A two-helix minibinder against a bAvd-like domain-containing protein: mutations at the interface

The most distinctive residue of this site is a tyrosine, an exposed aromatic ring on an otherwise mixed helical surface of greasy, polar and charged side chains. It belongs to the target, a bAvd-like domain-containing protein from the PVC group, whose sequence is given first and that of the starting minibinder second.

Target sequence: MTTQPRPVLDIPIFHRIYDLYKLLHSYQTQIPKSERYTLWQKCENTTLALLEALIETSHQKGEDRAQTLYIISNKLDLLKVLIRLAKDTRTIDKPQYLEIQTVIQEVGRMIGGWIKSVPR

Starting design: SKREELEFLLRDFRDSFELMQEYIEEMSSSSSSSSSSSSTEKVLERVIDTMSELAREIVEVIRELA

Predicted complex (target, then binder):
Amino acid sequence: MTTQPRPVLDIPIFHRIYDLYKLLHSYQTQIPKSERYTLWQKCENTTLALLEALIETSHQKGEDRAQTLYIISNKLDLLKVLIRLAKDTRTIDKPQYLEIQTVIQEVGRMIGGWIKSVPR
Amino acid sequence: SKREELEFLLRDFRDSFELMQEYIEEMSSSSSSSSSSSSTEKVLERVIDTMSELAREIVEVIRELA
Repeated sequence: MTTQPRPVLDIPIFHRIYDLYKLLHSYQTQIPKSERYTLWQKCENTTLALLEALIETSHQKGEDRAQTLYIISNKLDLLKVLIRLAKDTRTIDKPQYLEIQTVIQEVGRMIGGWIKSVPR
Repeated sequence: SKREELEFLLRDFRDSFELMQEYIEEMSSSSSSSSSSSSTEKVLERVIDTMSELAREIVEVIRELA
């Protein structure tokens, strides 16, 4: 009998958020000490929380899954604000900010597509 | 629901619009050789394409709500 793979681990949104974490982490040693374990740690932890919530959706259906996708969307909005704050406080530079926000925008679009596909 | 779907689309559109503005500002303020900005231009084109797709989806959802 065939076993179906876990859908969340095989989908583009999981891979894109995985890439987002790697991108944020790649900047860690460049972050000033005053923000590294405060603002930047919050950015990384929020991204990890997105991955956790995505894995949770693989065990959910219907309304529960829809609610988890809303939670994911709200956490992405928080991350967008945190990244803008990081730019405004000069924790990261403008090119780093734009690169990160581009990935965030792509993830946001994937969430919207996923919400459309979840039966209620 | 279609209303929930619309909320996500509008959020995505807002985010894409803000990103577009940020890229335009970056291209304007980094005014050296025009050839050095080709990767930024490619990303901007992708963002604008995303906005166009979102606009069509928004219209479709609004029509279904009517």

No binding was tested in the laboratory; the structures and the effects on binding described here all come from computation.

The tyrosine is Tyr70. In the starting design, Glu4 and Phe8 of the binder's first helix lay against it, and Glu7 hydrogen-bonded to it. Phe8 also reached the target's Ser73, Ile111, Gly112 and Ile115. Further along the same helix, Arg11 paired with the target's Asp77, Ser16 hydrogen-bonded to Gln105, and Leu19 covered Gln101, Thr102 and Gln105. Tyr23 and Glu26 met Leu98 at the far end. A serine-rich loop led to the second helix, where Arg46 and Glu53 formed salt bridges with the target's Glu106 and Arg109. Each design below was compared with the incumbent, the best design up to that point.

The predicted outcome of the first design, L19M + Y23E, was a large loss of binding to the target. Both positions are on the first helix. Leu19 had packed on the target's Gln101, Thr102 and Gln105, while Tyr23 had packed on Leu98 and hydrogen-bonded to its backbone and to Thr102. The model could not place the new complex with confidence, so no replacement contacts can be described. An acid beside greasy Leu98 may have been unfavorable, but the two mutations were not separated. The starting design remained the incumbent.

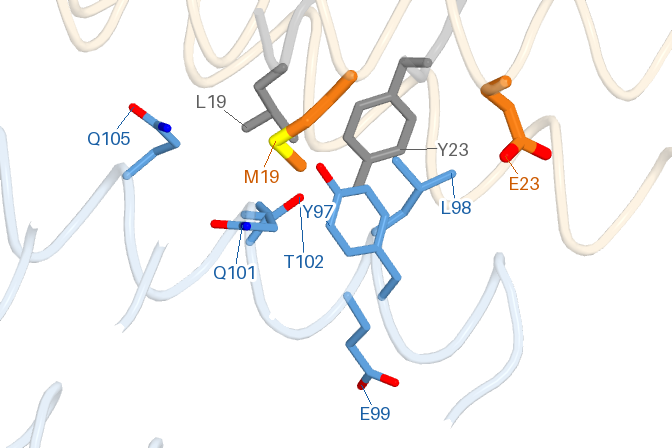
Close-up of L19M, with the old side chain in gray, the new one in orange and target residues including Gln101, Thr102 and Gln105 in blue. In every panel, a dashed line is a polar contact in that particular model; only those that persist from model to model count as bonds in the text.

Consider next V43L, which was predicted to help binding to the target. Val43, at the start of the second helix, had made only slight contact with the target's Thr102. The longer Leu43 packed on Glu99, and the neighboring Val47 now packed on Thr102. The likely reason is reach: leucine extends further than valine while staying nonpolar. The gain came despite the loss of the salt bridge between the binder's Glu53 and the target's Arg109. V43L became the incumbent.

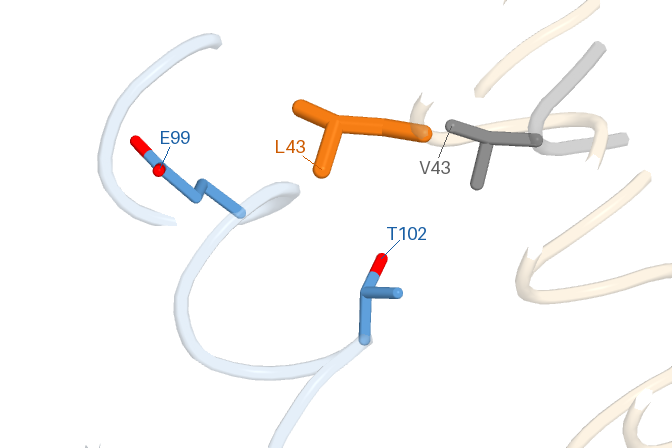
Close-up of V43L beside the target's Glu99 and Thr102.

Incorporating S16K was predicted to reduce affinity sharply. Ser16 sits midway along the first helix, where it had hydrogen-bonded to the target's Gln105. With lysine there, the predicted complex was too uncertain for any new contact to be read. This was a single mutation, so the loss belongs to it; a long, charged side chain probably fitted poorly where a small polar one had been. The incumbent was kept.

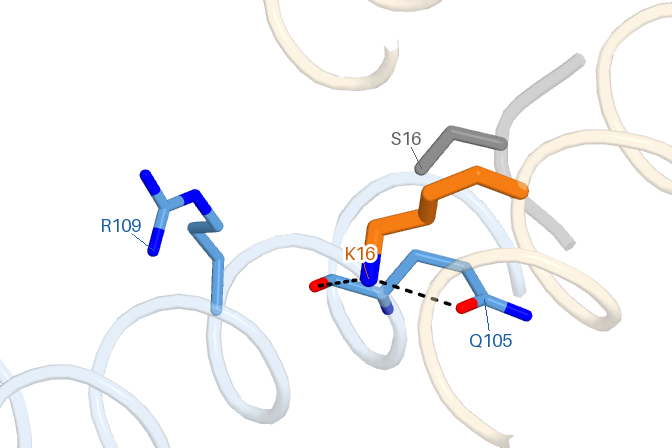
Close-up of S16K near the target's Gln105 and Arg109.

With D12E + R46I, predicted binding held steady. On the first helix, Glu12 formed a salt bridge with the target's Lys80 and packed on Gly108, but it also came close to the like-charged Asp77. On the second helix, Ile46 still packed on the target's Thr102 and Glu106 but gave up Arg46's salt bridge with Glu106. One plausible reading is that the new ionic contact offset the lost one. The mutations were not carried forward.

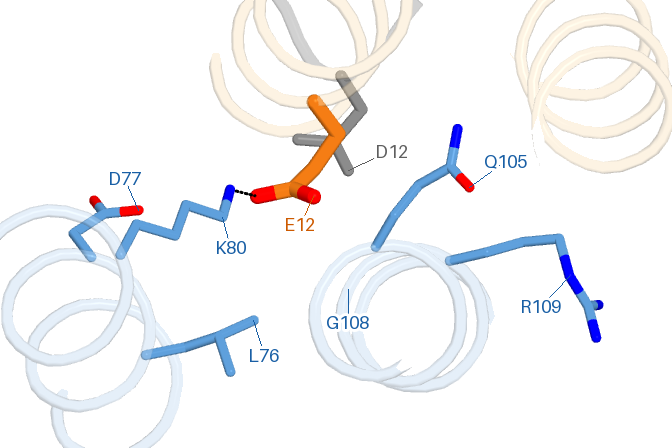
Close-up of D12E among target residues including Asp77, Lys80 and Gly108.

The predicted outcome of L19M + E25P + E57S was a large loss of binding to the target. Leu19 had packed on the target's Gln101 and Thr102, Glu25 had only brushed Lys94, and Glu57 on the second helix had paired with Arg109. No trustworthy arrangement emerged for the new side chains. Proline commonly disrupts helices, which may have contributed at position 25, but the three effects cannot be told apart. The incumbent stood.

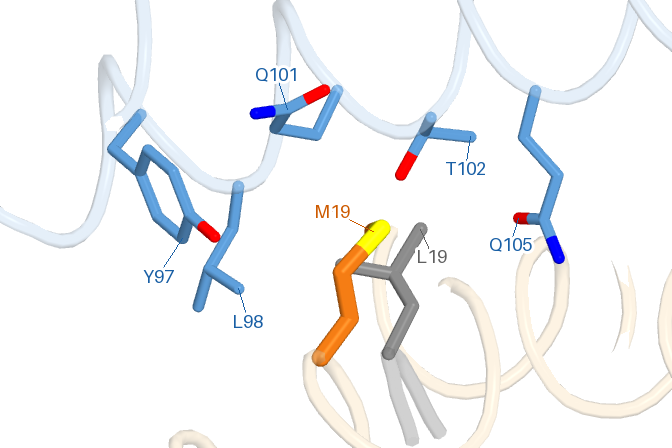
Close-up of L19M with the target's Leu98, Gln101, Thr102 and Gln105 among the residues drawn.

The next design was L19H + E53F, and it was predicted to hurt binding to the target badly. Leu19 had been packed on the target's Gln101 and Thr102, and Glu53, on the second helix, on Arg109. The prediction gave no dependable position for either His19 or Phe53. Histidine is more polar than leucine, and phenylalanine removes an acid from beside a basic residue; either change could have contributed. The design was set aside.

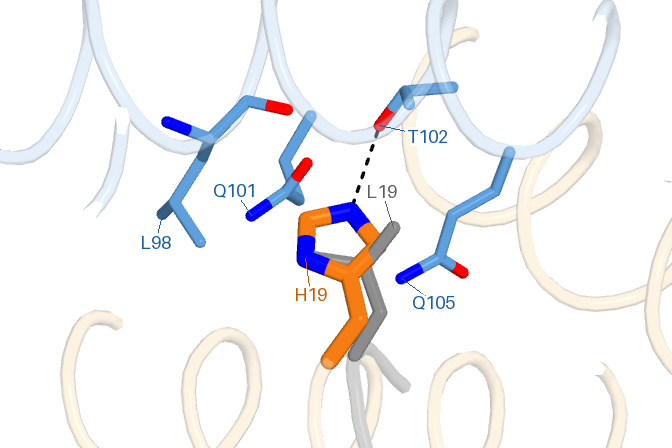
Close-up of L19H near the target's Leu98, Gln101, Thr102 and Gln105.

Incorporating F8W + Y23R + L43M was predicted to reduce affinity greatly. Phe8 had packed on the target's Gly112 and Ile115, Tyr23 had packed on and hydrogen-bonded around Leu98, and Leu43 had rested on Glu99. The modelled complex lost its definition, leaving the new contacts unknown. Arginine puts a charge beside Leu98, a possible cost, though the larger ring at position 8 may equally have been at fault. The incumbent did not change.

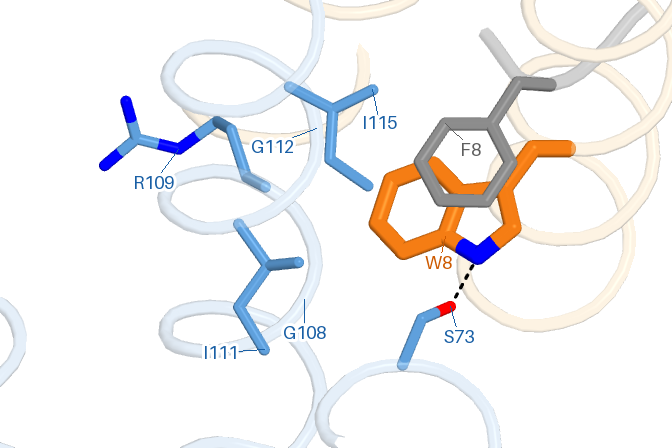
Close-up of F8W with target residues including Ser73, Ile111, Gly112 and Ile115.

With L43H + L54E, predicted binding weakened severely. Both residues belong to the second helix: Leu43 had packed on the target's Glu99 and Leu54 on Arg109. Neither replacement could be located reliably. An acid near Arg109 might have been expected to suit its charge, so the contacts do not explain the size of the loss, nor show which mutation caused it. The design was not retained.

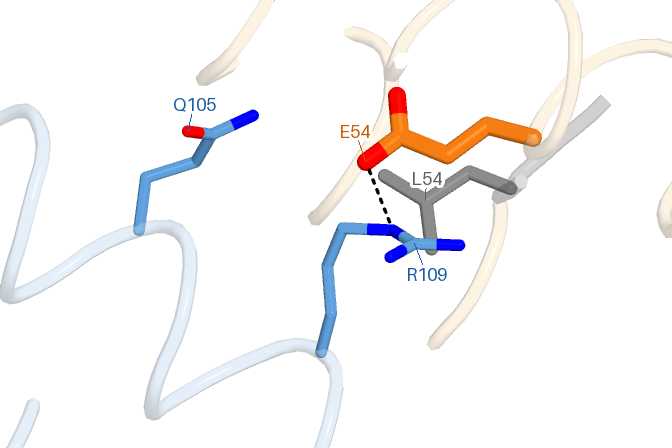
Close-up of L54E near the target's Gln105 and Arg109.

The predicted outcome of E25Q + V47T was a large loss of binding to the target. Glu25 had barely met the target's Lys94, whereas Val47, on the second helix, had packed on Thr102. The model left the new interface unresolved. Threonine is close to valine in size but more polar, which may have mattered at position 47; glutamine also removed a negative charge near Lys94. The incumbent was unchanged.

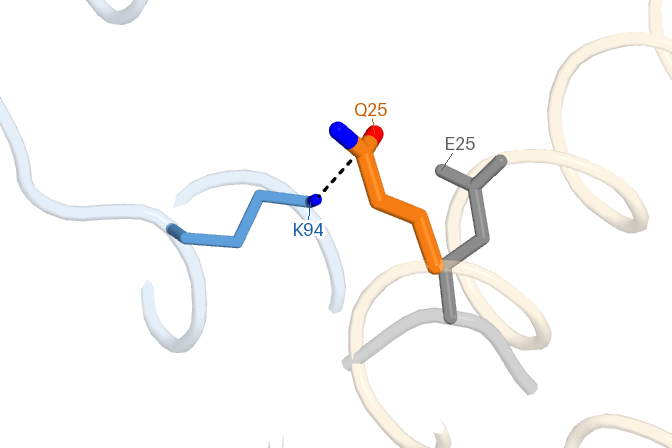
Close-up of E25Q beside the target's Lys94.

Then came E5Y + R46A, which was predicted to hurt binding to the target. Tyr5 packed on the target's Gly112, Ile115 and Lys116, and its backbone hydrogen-bonded to Tyr70. Ala46, however, made no lasting contact, where Arg46 had packed on Thr102 and Glu106 and paired with Glu106. Losing that long charged side chain probably outweighed the new contacts at position 5, although the pair was not separated. The incumbent was kept.

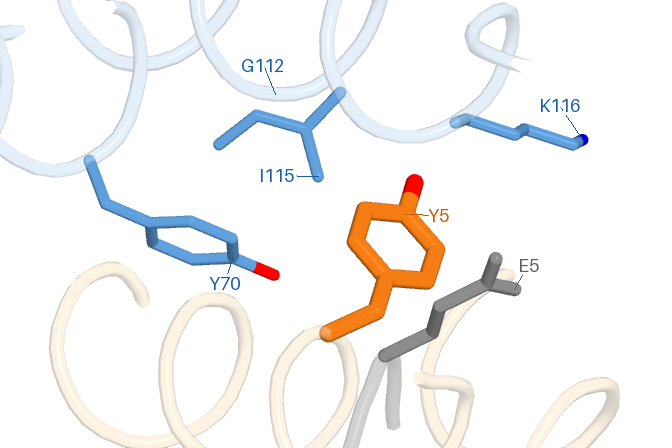
Close-up of E5Y with the target's Tyr70, Gly112, Ile115 and Lys116.

Incorporating E4R + E57W was predicted to boost affinity. Glu4 had lost its steady contact with the target in the incumbent; Arg4 packed on Tyr70. On the second helix, Trp57 gave up Glu57's salt bridge with Arg109 but covered Arg109, Gly112, Gly113 and Lys116. The broad aromatic surface likely made better use of this area, though the gain belongs to the pair. This design became the incumbent.

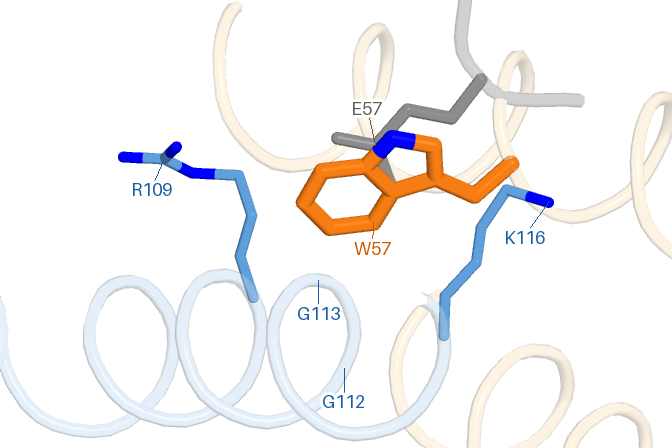
Close-up of E57W over the target's Arg109, Gly112, Gly113 and Lys116.

With L19T, predicted binding weakened. Leu19 had packed on the target's Gln101, Thr102 and Gln105; Thr19 kept only Gln105, through a hydrogen bond. As a lone mutation it was informative: the smaller, more polar side chain probably could not replace leucine's nonpolar cover. The salt bridge between the binder's Glu22 and the target's Arg84 was also lost. Leu19 stayed in the incumbent.

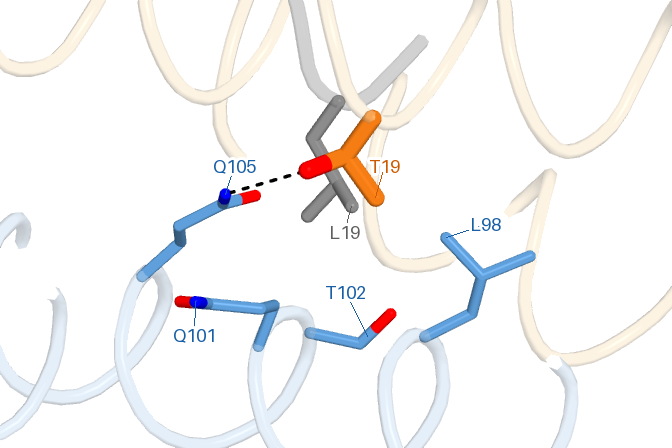
Close-up of L19T with the target's Leu98, Gln101, Thr102 and Gln105.

The predicted outcome of R4Y was a loss of binding to the target. Arg4, near the start of the first helix, had packed on the target's Tyr70, while Tyr4 made no lasting contact. The likely cause is the loss of that packing, and with it a positive charge beside an aromatic ring. The mutation was made alone, so it supports arginine over tyrosine here. The incumbent remained.

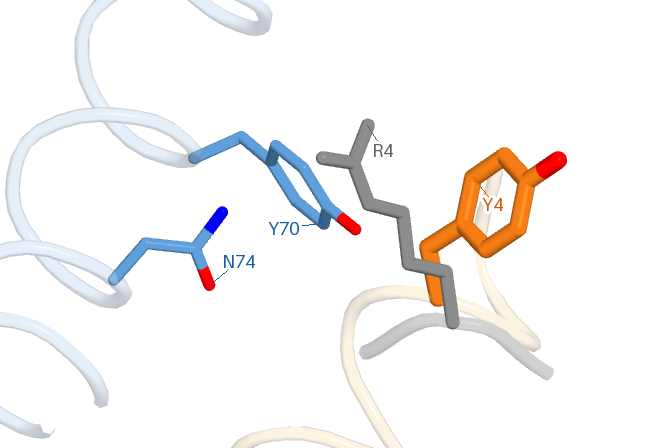
Close-up of R4Y near the target's Tyr70 and Asn74.

The mutation L43Y followed, and it was predicted to hurt binding to the target. Tyr43 still packed on the target's Glu99 and added a hydrogen bond to it, so the listed contacts do not explain the loss. They show only that an extra polar contact did not make tyrosine the better choice at the start of the second helix. Leu43 was retained.

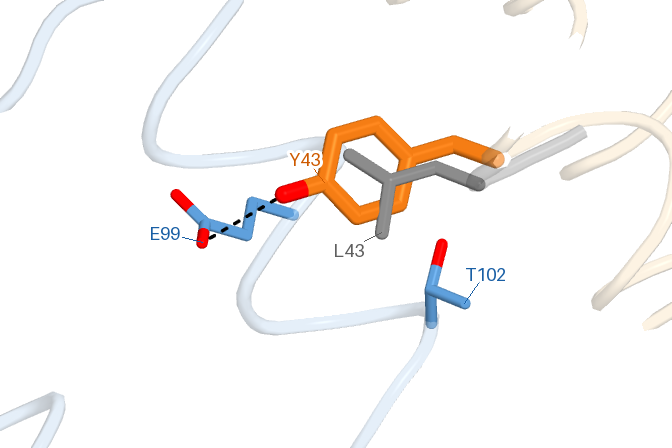
Close-up of L43Y beside the target's Glu99 and Thr102.

Incorporating S1L + L19H was predicted to reduce affinity severely. Ser1, in the loop before the first helix, had only grazed the target's Tyr70 and Arg120, whereas Leu19 had packed on Gln101, Thr102 and Gln105. The new complex was not predicted confidently. Position 19 had more contact to lose, and histidine's polarity may have suited it poorly, but the design does not isolate either mutation. The incumbent stood.

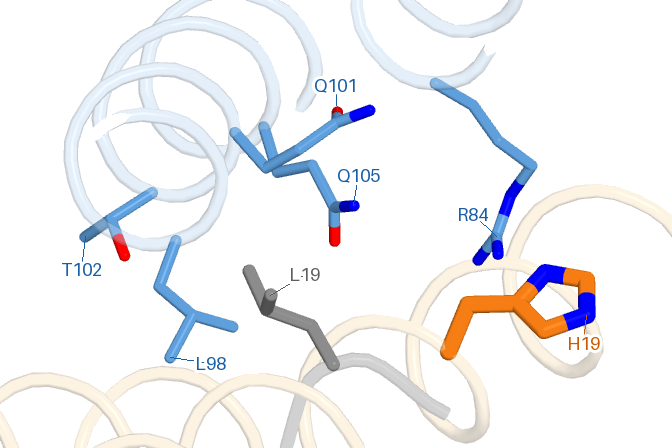
Close-up of L19H, with the variant laid onto the earlier design's pose and target residues including Gln101, Thr102 and Gln105 drawn.

With L9Y + Y23L, predicted binding improved. Leu9 had scarcely touched the target's Gly112; Tyr9 packed on it and hydrogen-bonded to its backbone. Leu23 gave up Tyr23's hydrogen bonds to Thr102 and the backbone of Leu98 but kept its packing on Leu98. Nearby, the binder's Leu43 now packed on Leu98 and Thr102 as well. Nonpolar contact around Leu98 may have compensated for the lost hydrogen bonds. Both mutations entered the incumbent together.

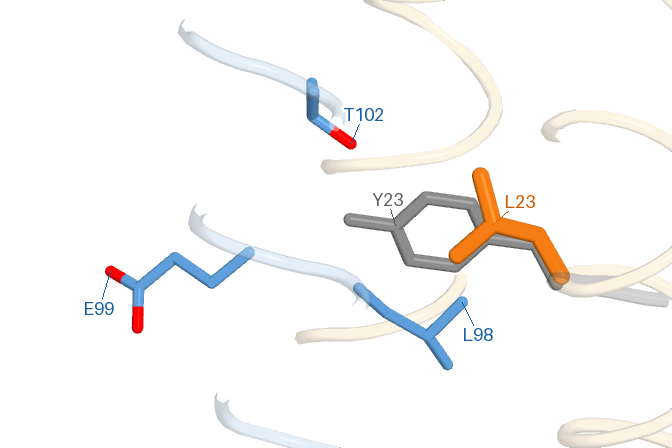
Close-up of Y23L near the target's Leu98, Glu99 and Thr102.

The predicted outcome of E5L was no real change in binding to the target. Glu5 had packed on the target's Ile115 and formed a salt bridge with Arg120. Leu5 lost that ionic contact but packed on both Ile115 and Lys116, and its backbone hydrogen-bonded to Tyr70. The added packing may have roughly balanced the lost charge pair. Glu5 was kept.

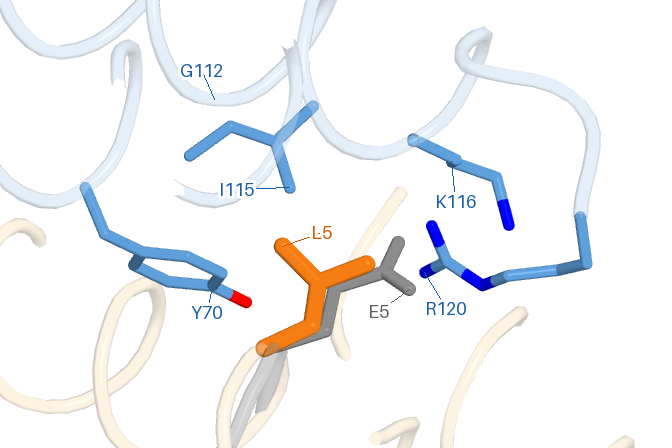
Close-up of E5L with target residues including Tyr70, Ile115, Lys116 and Arg120.

Another design at this position, E5H + E25A + E26D, was predicted to hurt binding to the target. His5 hydrogen-bonded to the target's Tyr70 and still packed on Ile115, but the salt bridge with Arg120 was gone. Position 25 had no lasting contact before or after. Asp26 packed on Lys94 and Leu98 without Glu26's salt bridge to Lys94. The loss of two ionic contacts is a reasonable explanation, but the mutations cannot be ranked. The incumbent was unchanged.

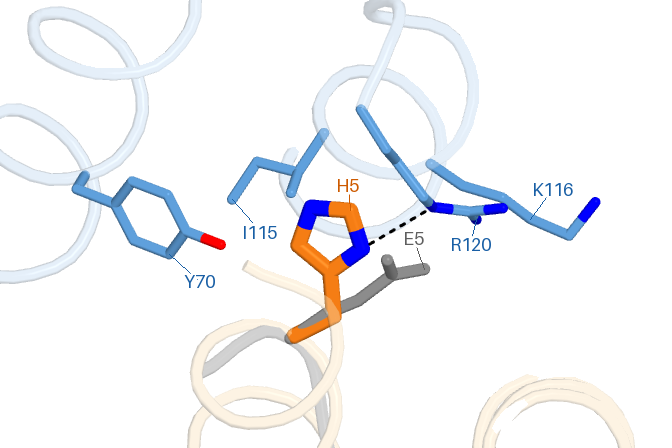
Close-up of E5H near the target's Tyr70, Ile115, Lys116 and Arg120.

Incorporating F8Y + E26Y + E53T was predicted to boost affinity. Tyr8 packed on the target's Ser73, Ile111 and Gly112 and hydrogen-bonded to the backbone of Gly108, a contact phenylalanine's side chain cannot make. Tyr26 exchanged Glu26's salt bridge with Lys94 for packing on Lys94, Pro95 and Leu98. Thr53 still packed on Arg109. The two tyrosines probably offered a useful mix of aromatic surface and polarity, though no single mutation can claim the gain. This design became the incumbent.

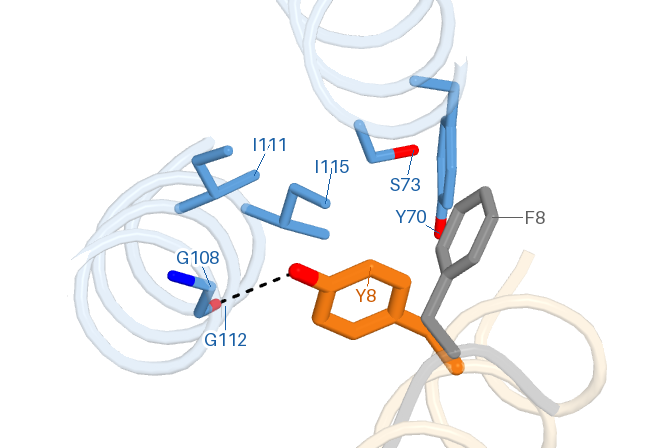
Close-up of F8Y with target residues including Ser73, Gly108, Ile111 and Gly112.

It was also the best design overall, predicted to bind far better than the starting one.

Final design: SKRRELEYYLRDFRDSFELMQELIEYMSSSSSSSSSSSSTEKLLERVIDTMSTLARWIVEVIRELA

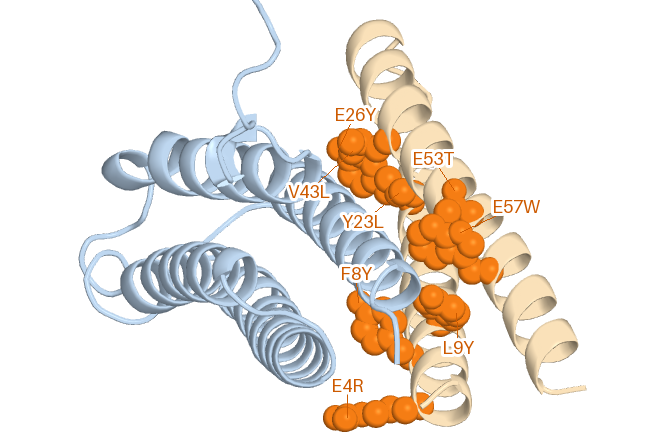
The whole final complex, with the target in pale blue, the binder in pale orange and the side chains that differ from the start as orange spheres.

Taken together, the predictions favor a binder whose first helix changes character along its length. Near the target's Tyr70, they favor arginine at position 4; glutamate at 5 is adequate, and leucine did no better. Tyrosines at 8 and 9 suit the surface around Gly108 and Gly112, although each arrived with other mutations. Midway along, a small polar serine at 16 should be kept for Gln105, and lysine avoided. Leucine at 19 is best left alone: threonine weakened predicted binding by itself, and the methionine and histidine designs also failed, though in company. Around Leu98, leucine at 23 and tyrosine at 26 belonged to improved designs, while the designs with a charged residue at 23 fared badly.

On the second helix, the predictions favor leucine at 43, which improved on valine and outdid tyrosine in single mutations. Tryptophan at 57 appears to suit the surface formed by Arg109, Gly112, Gly113 and Lys116, with the caution that it came with E4R. Valine at 47 and leucine at 54 are safer kept, since both designs that replaced them lost heavily, but neither was tested alone. Arginine at 46 can pair with Glu106; isoleucine was tolerated alongside D12E, whereas alanine appeared in a weaker design. Above all, a new hydrogen bond or salt bridge should not be taken as a gain in itself: the predictions favor it where the packing around it is also preserved.